An arginine on a strand of the target, a stress-response A/B barrel domain-containing protein from Rhodospirillales, was the most distinctive residue of this site, which also took in a neighbouring loop and helix. The binder was an antibody Fv, numbered here sequentially along each chain. All structures and binding changes came from computer prediction rather than measurement.

Target: MAKIAHIVLLGWTAAATDAQQQTCADALAALVGRIPGLVSYSGGPQMSPEPAGSGIDFGFTMIFADAAARDAYLPHPEHQRVIHEAIAPILRTVQVLDYALAD

Starting design: VH: EVQLQQSGAELVKPGASVKLSCKASGYTFTSYYIHWVKQRPGQGLEWIGLIIPLFEVAYYNEKFKTRATLTVDKSSSTAYMQLSSLTSEDSAVYYCARNIKPNTLDPLAVWGTGTTVTVSS VL: QIVLTQSPALMAASPGEKVTITCSVSSSVDDGDLHWYQQKSETSPKPWIYGTSNLASGVPIRFSGSGSGTSYSLTISSLEAEDAATYYCQQDDDRTGTFGGGTKLEIK

The two are predicted to dock like this:
């Protein structure tokens, strides 16, 4: 079964504080070890020198063991808590790309 | 192509609740935000709130926060707005509208035809 | 809450005249977050100008928008009869999609 890359790009509201942004980053990283089949996490703030007009301030990649693990993550209570408590309060923009990793 | 089909006119009594529907077609429902806008006869547009279908998270104008509830049913690509404790001031046309770009805040490009709610005193 | 104040609330002008409608915003907003809509009687609003100055698809080039910070305007360089409508400004900078009160434009 192919591993799944789950890539999420986030844009924050103008009112989002550094503390709120850091809390969000920490909460996402802490999902490793709490979500069955979540193999790895990598994320960080936008630092690209390319045109900034995207409105994307933070990005992360989660690697799941397979599609079933990714599917179980989406409704998982710990994921939902991070969405409602850390992401939603500062969210302006969200883009999601999932793809299967080559064997 | 892209359409927002709104439910039919409602005649309701003061104090009751109403639940309006907005069925989306022609695009991926979870890729865009859905906004709700009120317009009383001869009056301007009033923003009620928005919902992010991807996360099922809603945001409200403070004036409506205690009486309005925005929800979605992803499987039917339908957004709902429930408004409770109705008064004559709630008699209006209610629009749902979708933004231009995927999952961000931007102009309302696609509007439904509106649902007229009449609250009879 | 950001408040948008449109001026005038009602105006009438003759075909060929230059028309300017203003939108005052209570707190500075990014000009990419200020939009205009046209609404004709008994129809839903249509996007007209977005990001202050970008015309929506199908909008005649006689329309233009400008502004920054707290002051924005919609201008019609030479009024035509079909331009009779109500025009609304809207901001979405602070996640609340607040609207101005509208400017009803009538043809003499």
């Amino acid at each position: 079964m192919a591993k799944i890359a789950h890539i999420v790009l986030l844009g924050w509201t103008a009112a989002a504080t550094d503390a709120q942004q850091q809390t969000c980053a920490d909460a996402l990283a802490a999902l490793v070890g709490r979500i069955p089949g979540l193999v790895s996490y990598s994320g960080g703030p936008q630092m690209s020198p390319e045109p900034a007009g995207s409105g994307i301030d933070f990005g992360f990649t989660m690697i799941f063991a397979d599609a079933a693990a990714r599917d179980a993550y989406l409704p998982h209570p710990e994921h939902q808590r991070v969405i409602h408590e850390a992401i939603a309060p500062i969210l302006r923009t969200v883009q999601v790309l999932d793809y299967a990793l080559a064997d | 192509e892209v359409q927002l089909q709104q439910s039919g006119a409602e005649l309701v009594k003061p104090g009751a609740s109403v639940k309006l529907s907005c069925k989306a077609s022609g695009y991926t429902f979870t890729s865009y935000y859905i906004h709700w806008v009120k317009q009383r006869p001869g009056q301007g547009l009033e923003w009620i709130g928005l919902i992010i279908p991807l996360f099922e998270v809603a945001y409200y104008n403070e004036k409506f926060k205690t009486r309005a509830t925005l929800t979605v049913d992803k499987s039917s690509s339908t957004a709902y707005m429930q408004l409770s404790s109705l008064t004559s001031e709630d008699s209006a046309v209610y629009y749902c509208a979708r933004n231009i770009k995927p999952n961000t805040l931007d102009p309302l490009a696609v509007w439904g035809t509106g649902t007229t709610v009449t609250v009879s005193s | 809450q950001i408040v948008l104040t449109q001026s005038p609330a009602l105006m009438a002008a003759s075909p060929g005249e230059k028309v300017t409608i203003t939108c005052s915003v209570s707190s500075s907003v990014d000009d990419g977050d200020l939009h205009w809509y046209q609404q004709k009687s008994e129809t839903s609003p249509k996007p007209w100008i977005y990001g202050t100055s970008n015309l929506a698809s199908g909008v005649p080039i006689r329309f233009s928008g400008s502004g920054s910070g707290t002051s924005y305007s919609l201008t019609i360089s030479s009024l035509e009869a079909e331009d009779a409508a109500t025009y609304y400004c809207q901001q979405d900078d602070d996640r609340t999609g607040t609207f101005g009160g509208g400017t009803k434009l009538e043809i003499k």

That arginine, target R92, initially met heavy-chain Y33 and L105 and light-chain D33 and D92. Heavy-chain CDR-H3 ran along target T93 and V94, while CDR-H2 reached the helix at I83 and H84. Each candidate was compared with the parent, the best design up to that point.

## Light-chain R95->Q

Light-chain R95, in CDR-L3, hydrogen-bonded to the backbone of target A88, P89 and L91. R95->Q was predicted to give stronger binding, and this candidate became the parent. Glutamine kept the A88 and L91 bonds and settled against target T13, while light-chain D92 gained a salt bridge to target R92. A neutral donor may have served this loop without crowding another positive charge near R92.

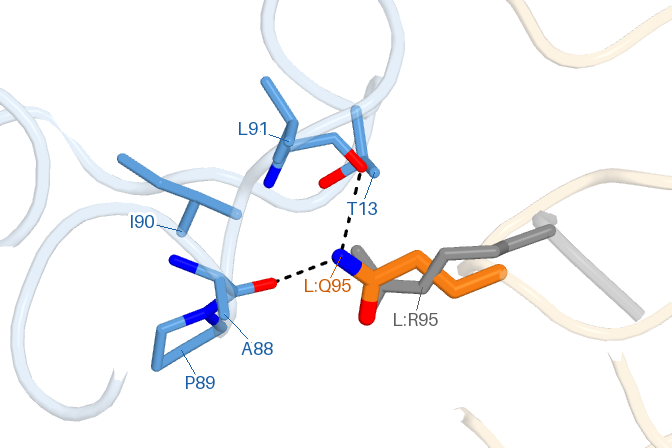
Light-chain R95->Q beside target T13, A88, P89 and L91, with the old side chain gray, the new one orange and the target blue. Only one of the repeated predictions is pictured each time, with dashes for its possible hydrogen bonds; the text follows the consensus of the predictions, so the two can differ.

## Heavy-chain V57->L, light-chain D93->T

Heavy-chain V57 rested on target H84 and A88, and light-chain D93 grazed A14. With V57->L and D93->T, the predicted change in binding was negligible, so the parent stayed. Leucine retained only A88, and the threonine's backbone bonded to target R92. Loss and gain may have cancelled, or neither mattered much.

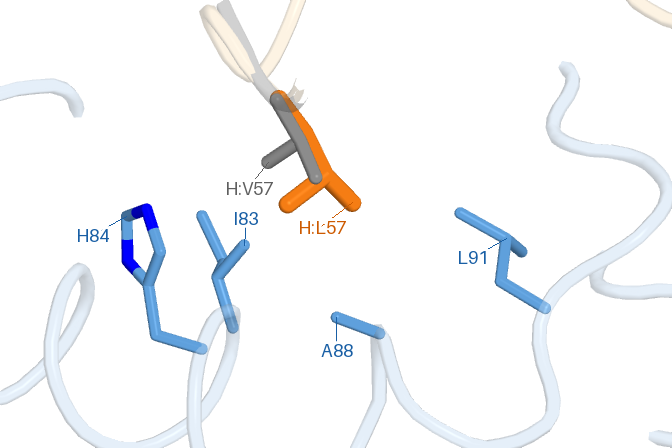
Heavy-chain V57->L near target I83, H84, A88 and L91.

## Heavy-chain N103->F, light-chain D94->A

Heavy-chain N103 lay against target V94 and paired with it backbone to backbone, whereas light-chain D94 only brushed T13 and A15. Against the parent, N103->F with D94->A lost heavily on predicted affinity and was dropped. No reliable pose emerged. A bulky ring could have disrupted the backbone pairing, though the swaps were not separated.

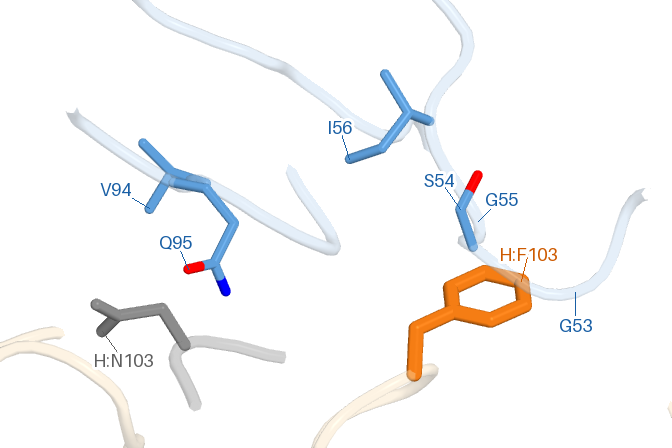
Heavy-chain N103->F, overlaid on the parent's pose, near target V94, Q95 and G53 to I56.

## Heavy-chain F55->L, light-chain D31->T

Heavy-chain F55 covered a hydrophobic patch of target I83, L91 and V94, and light-chain D31 had no stable contact. Introducing F55->L and D31->T boosted modelled binding, and both were carried forward. Leucine held only I83, and threonine still had no lasting partner. These contacts did not explain the gain, and neither swap could be credited alone.

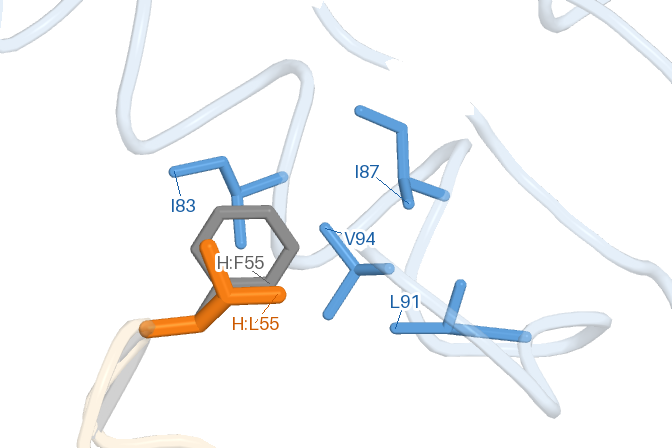
Heavy-chain F55->L among target I83, I87, L91 and V94.

## Heavy-chain I52->D, light-chain D33->Q

Heavy-chain I52 skimmed target L91 and V94, and light-chain D33 formed a salt bridge with R92. What followed I52->D and D33->Q was a severe predicted impairment, so the parent stood. The complex could not be placed with confidence. Putting a charge beside hydrophobic residues, removing the salt bridge, or both could have been responsible.

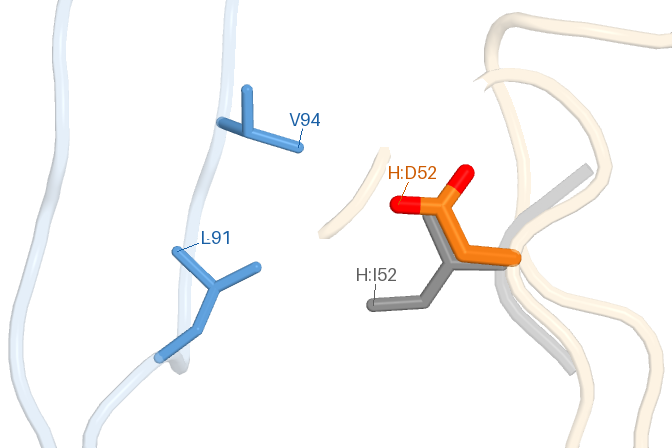
Heavy-chain I52->D, overlaid on the parent's pose, beside target L91 and V94.

## Heavy-chain I52->Y

The same isoleucine, at the edge of target L91 and V94, was swapped alone. The expected effect of I52->Y was much weaker binding, and it was discarded. Tyrosine lay on V94 and bonded to its backbone, and heavy-chain N103 reached target Q95. However, heavy-chain L54 left V94, and light-chain D92 lost its hold on target R92. The larger ring probably made room for itself by shifting its neighbours.

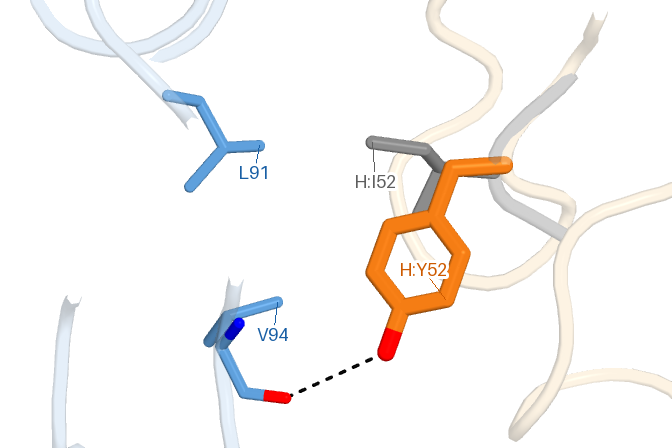
Heavy-chain I52->Y beside target L91 and V94.

## Heavy-chain L55->G, light-chain Q95->R

Heavy-chain L55 sat on target I83, while light-chain Q95 touched T13 and bonded to the A88 and L91 backbone. For L55->G with Q95->R, computed binding fell steeply, and neither was kept. There was no trustworthy pose. Arginine had been accommodated in the starting design, so glycine, which removed a hydrophobic side chain and may have loosened CDR-H2, was the likelier main cause.

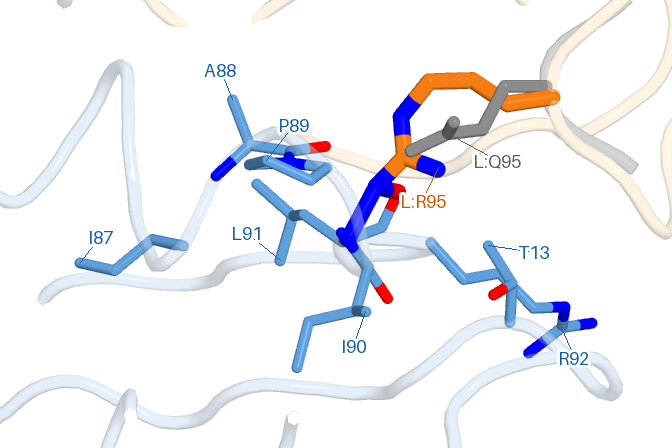
Light-chain Q95->R beside target T13 and I87 to R92.

## Light-chain D92->E

Light-chain D92 held target R92 through both its backbone and its carboxylate. D92->E fell far behind the parent on predicted affinity and was set aside. Glutamate made no stable contact. Heavy-chain N103 and T104 also lost their hydrogen bonds to target V94 and T93, although heavy-chain L54 picked up V96. With charge unchanged, the extra methylene seemed to be the problem.

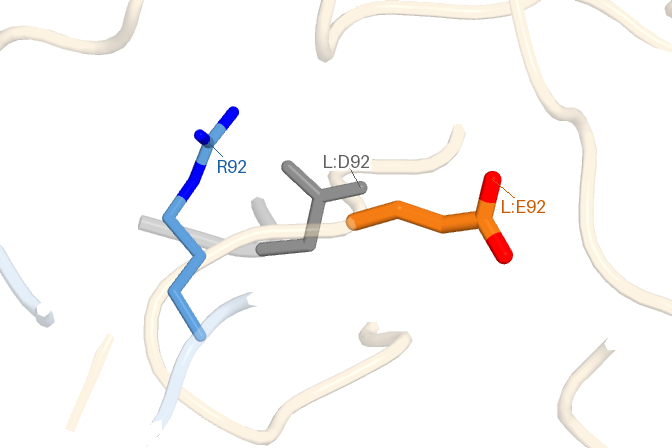
Light-chain D92->E near target R92.

## Heavy-chain L55->D

Heavy-chain L55, the contact with target I83, was now swapped by itself. L55->D badly impaired modelled binding, leaving the parent in place. No dependable pose was found. A carboxylate is costly to strip of water, and this hydrophobic patch presumably offered nothing in return.

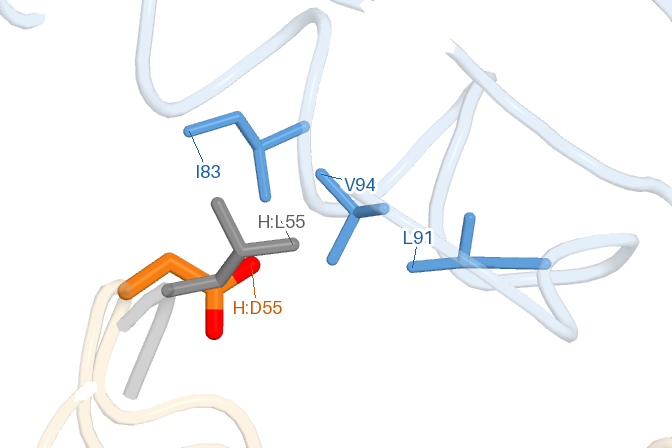
Heavy-chain L55->D, overlaid on the parent's pose, facing target I83, L91 and V94.

## Heavy-chain L54->G, T104->F

Heavy-chain L54 leaned on target V94, and heavy-chain T104 both touched and hydrogen-bonded to T93. L54->G and T104->F brought a large predicted impairment and were not retained. Glycine had no steady contact, and phenylalanine touched T93 without the bond. Heavy-chain N103 gained target Q95, but N103 and L105 lost their backbone bonds to the strand, and heavy-chain Y59 no longer lay against A88. Either swap could have unseated CDR-H3.

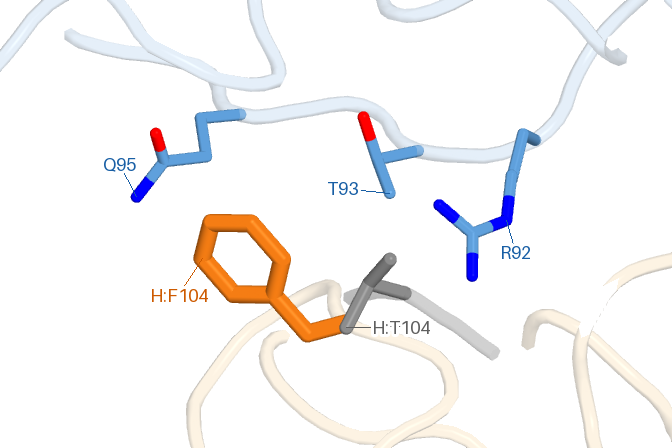
Heavy-chain T104->F near target R92, T93 and Q95.

## Heavy-chain E56->D

Heavy-chain E56 only just reached target H84. E56->D was expected to make binding neither appreciably stronger nor weaker, and the parent stayed. Aspartate was equally peripheral, which probably explained the tolerance. New bonds from heavy-chain P102 to target Q95, and from light-chain Q95 to target P89, brought no evident benefit.

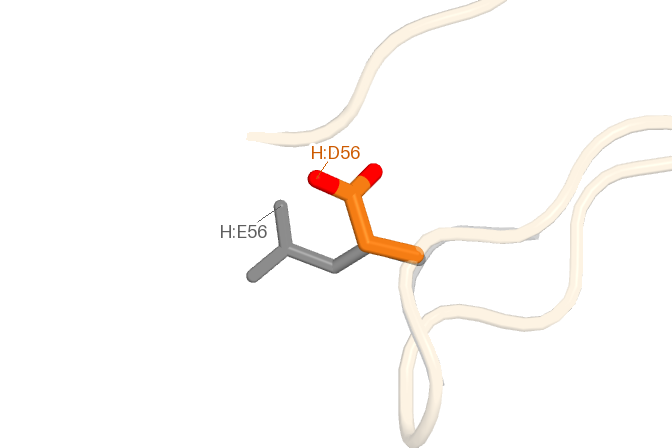
Heavy-chain E56->D, with no target residue close enough to draw.

## Heavy-chain L105->W

Heavy-chain L105 lay along target R92 and bonded to it through its own backbone. The computed change for L105->W was essentially nil, so leucine remained. Tryptophan preserved both interactions, suggesting that there was room for a larger hydrophobic group but no reward for it.

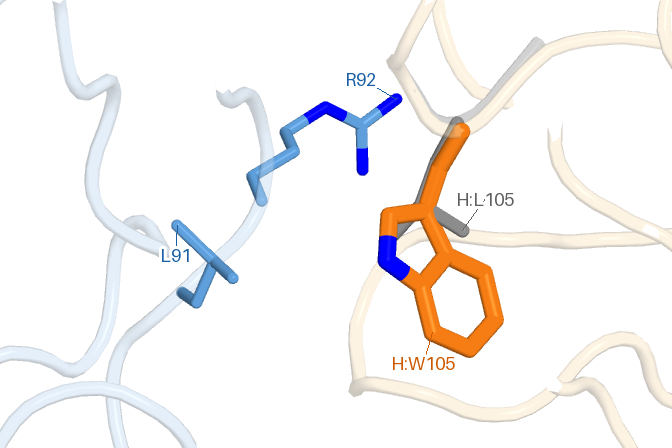
Heavy-chain L105->W beside target L91 and R92.

## Heavy-chain V57->Y, light-chain Q95->W

In this parent, heavy-chain V57 lightly touched target I83, H84 and A88, while light-chain Q95 met T13 and bonded to the loop backbone. V57->Y with Q95->W lost by a wide margin on predicted affinity and was dropped. Tyrosine rested on H84 and A88, but tryptophan merely brushed P89. The missing loop bonds were the more plausible cause, though neither swap was isolated.

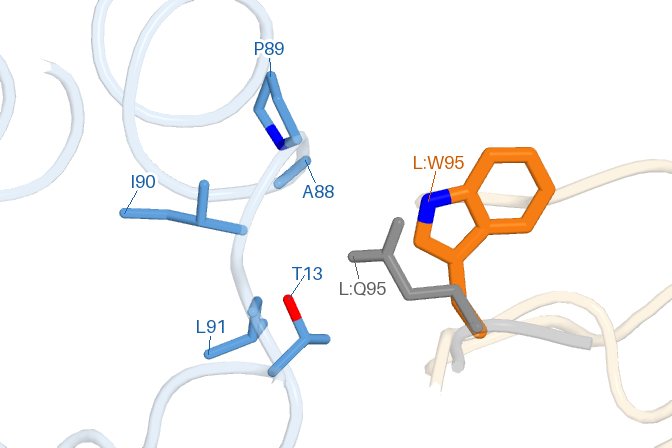
Light-chain Q95->W near target T13 and A88 to L91.

## Light-chain D92->S

Light-chain D92 still offered target R92 a backbone bond and a salt bridge. D92->S scarcely altered modelled binding, and the parent was kept. Serine preserved the backbone bond without the charge. Set beside the glutamate result, this suggested that a short side chain mattered more than an acidic one.

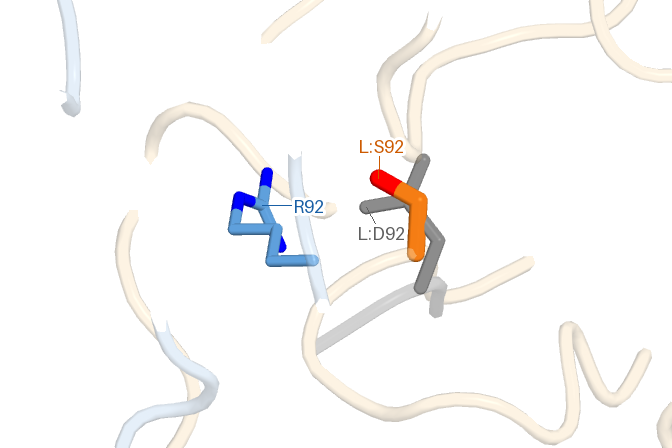
Light-chain D92->S near target R92.

## Heavy-chain E56->D, light-chain D33->Y

Heavy-chain E56 lay at the fringe of target H84, and light-chain D33 was salt-bridged to R92. What followed E56->D and D33->Y was a predicted enhancement, and both were adopted. The new aspartate stayed peripheral, while tyrosine lay against R92. Light-chain D92 lost its salt bridge, but light-chain D93 gained a backbone bond to R92 and light-chain Q95 bonded to target P89. Since E56->D alone had been neutral, tyrosine probably supplied the gain, perhaps through a cation–pi interaction.

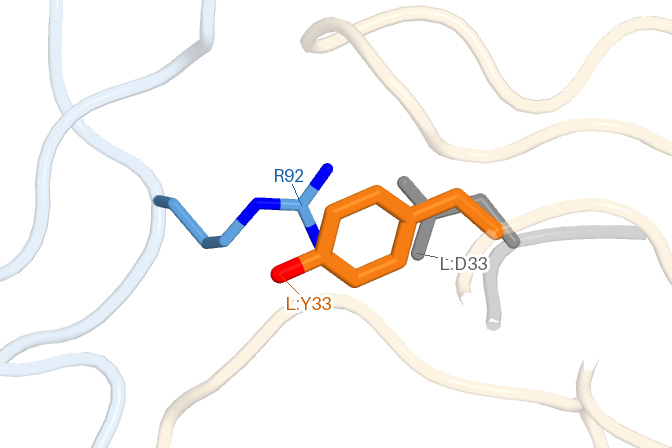
Light-chain D33->Y against target R92.

## What this target wanted

That last candidate was the best overall, with a confidently modelled interface and far better predicted binding than the start. It carried heavy-chain F55->L and E56->D and light-chain D31->T, D33->Y and R95->Q.

Final design: VH: EVQLQQSGAELVKPGASVKLSCKASGYTFTSYYIHWVKQRPGQGLEWIGLIIPLLDVAYYNEKFKTRATLTVDKSSSTAYMQLSSLTSEDSAVYYCARNIKPNTLDPLAVWGTGTTVTVSS VL: QIVLTQSPALMAASPGEKVTITCSVSSSVDTGYLHWYQQKSETSPKPWIYGTSNLASGVPIRFSGSGSGTSYSLTISSLEAEDAATYYCQQDDDQTGTFGGGTKLEIK

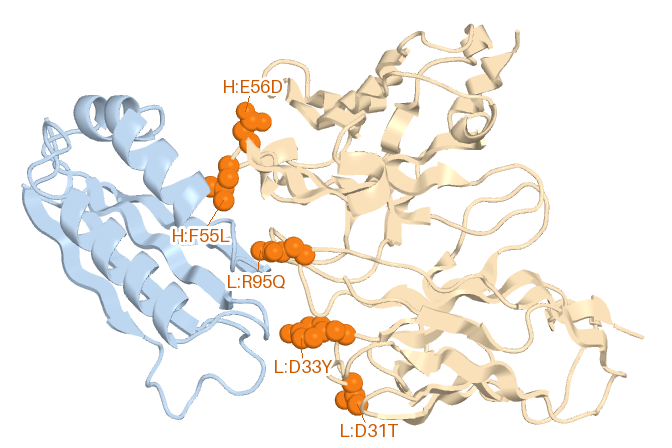
The final complex, with the target pale blue, the binder pale orange and the side chains changed from the start as orange spheres.

The predictions favored enclosing target R92 with packing and hydrogen bonds, and the final design needed no salt bridge there. That meant tyrosine at light-chain 33, a short residue at light-chain 92 and leucine or tryptophan at heavy-chain 105. Heavy-chain Y33, never varied, bonded to the arginine's backbone.

Along target T93 and V94, they favored keeping the compact, polar heavy-chain N103 and T104. The hydrophobic patch suited aliphatic residues at heavy-chain 52, 54 and 55. The loop from target A88 to L91 suited hydrogen-bond donors, namely glutamine at light-chain 95 and the unvaried heavy-chain Y59.

The clearest things to avoid were tyrosine at heavy-chain 52, aspartate at heavy-chain 55 and glutamate at light-chain 92. Paired swaps also cast suspicion on aspartate at heavy-chain 52, glycine at heavy-chain 54 or 55, and large rings at heavy-chain 103 or 104 or light-chain 95.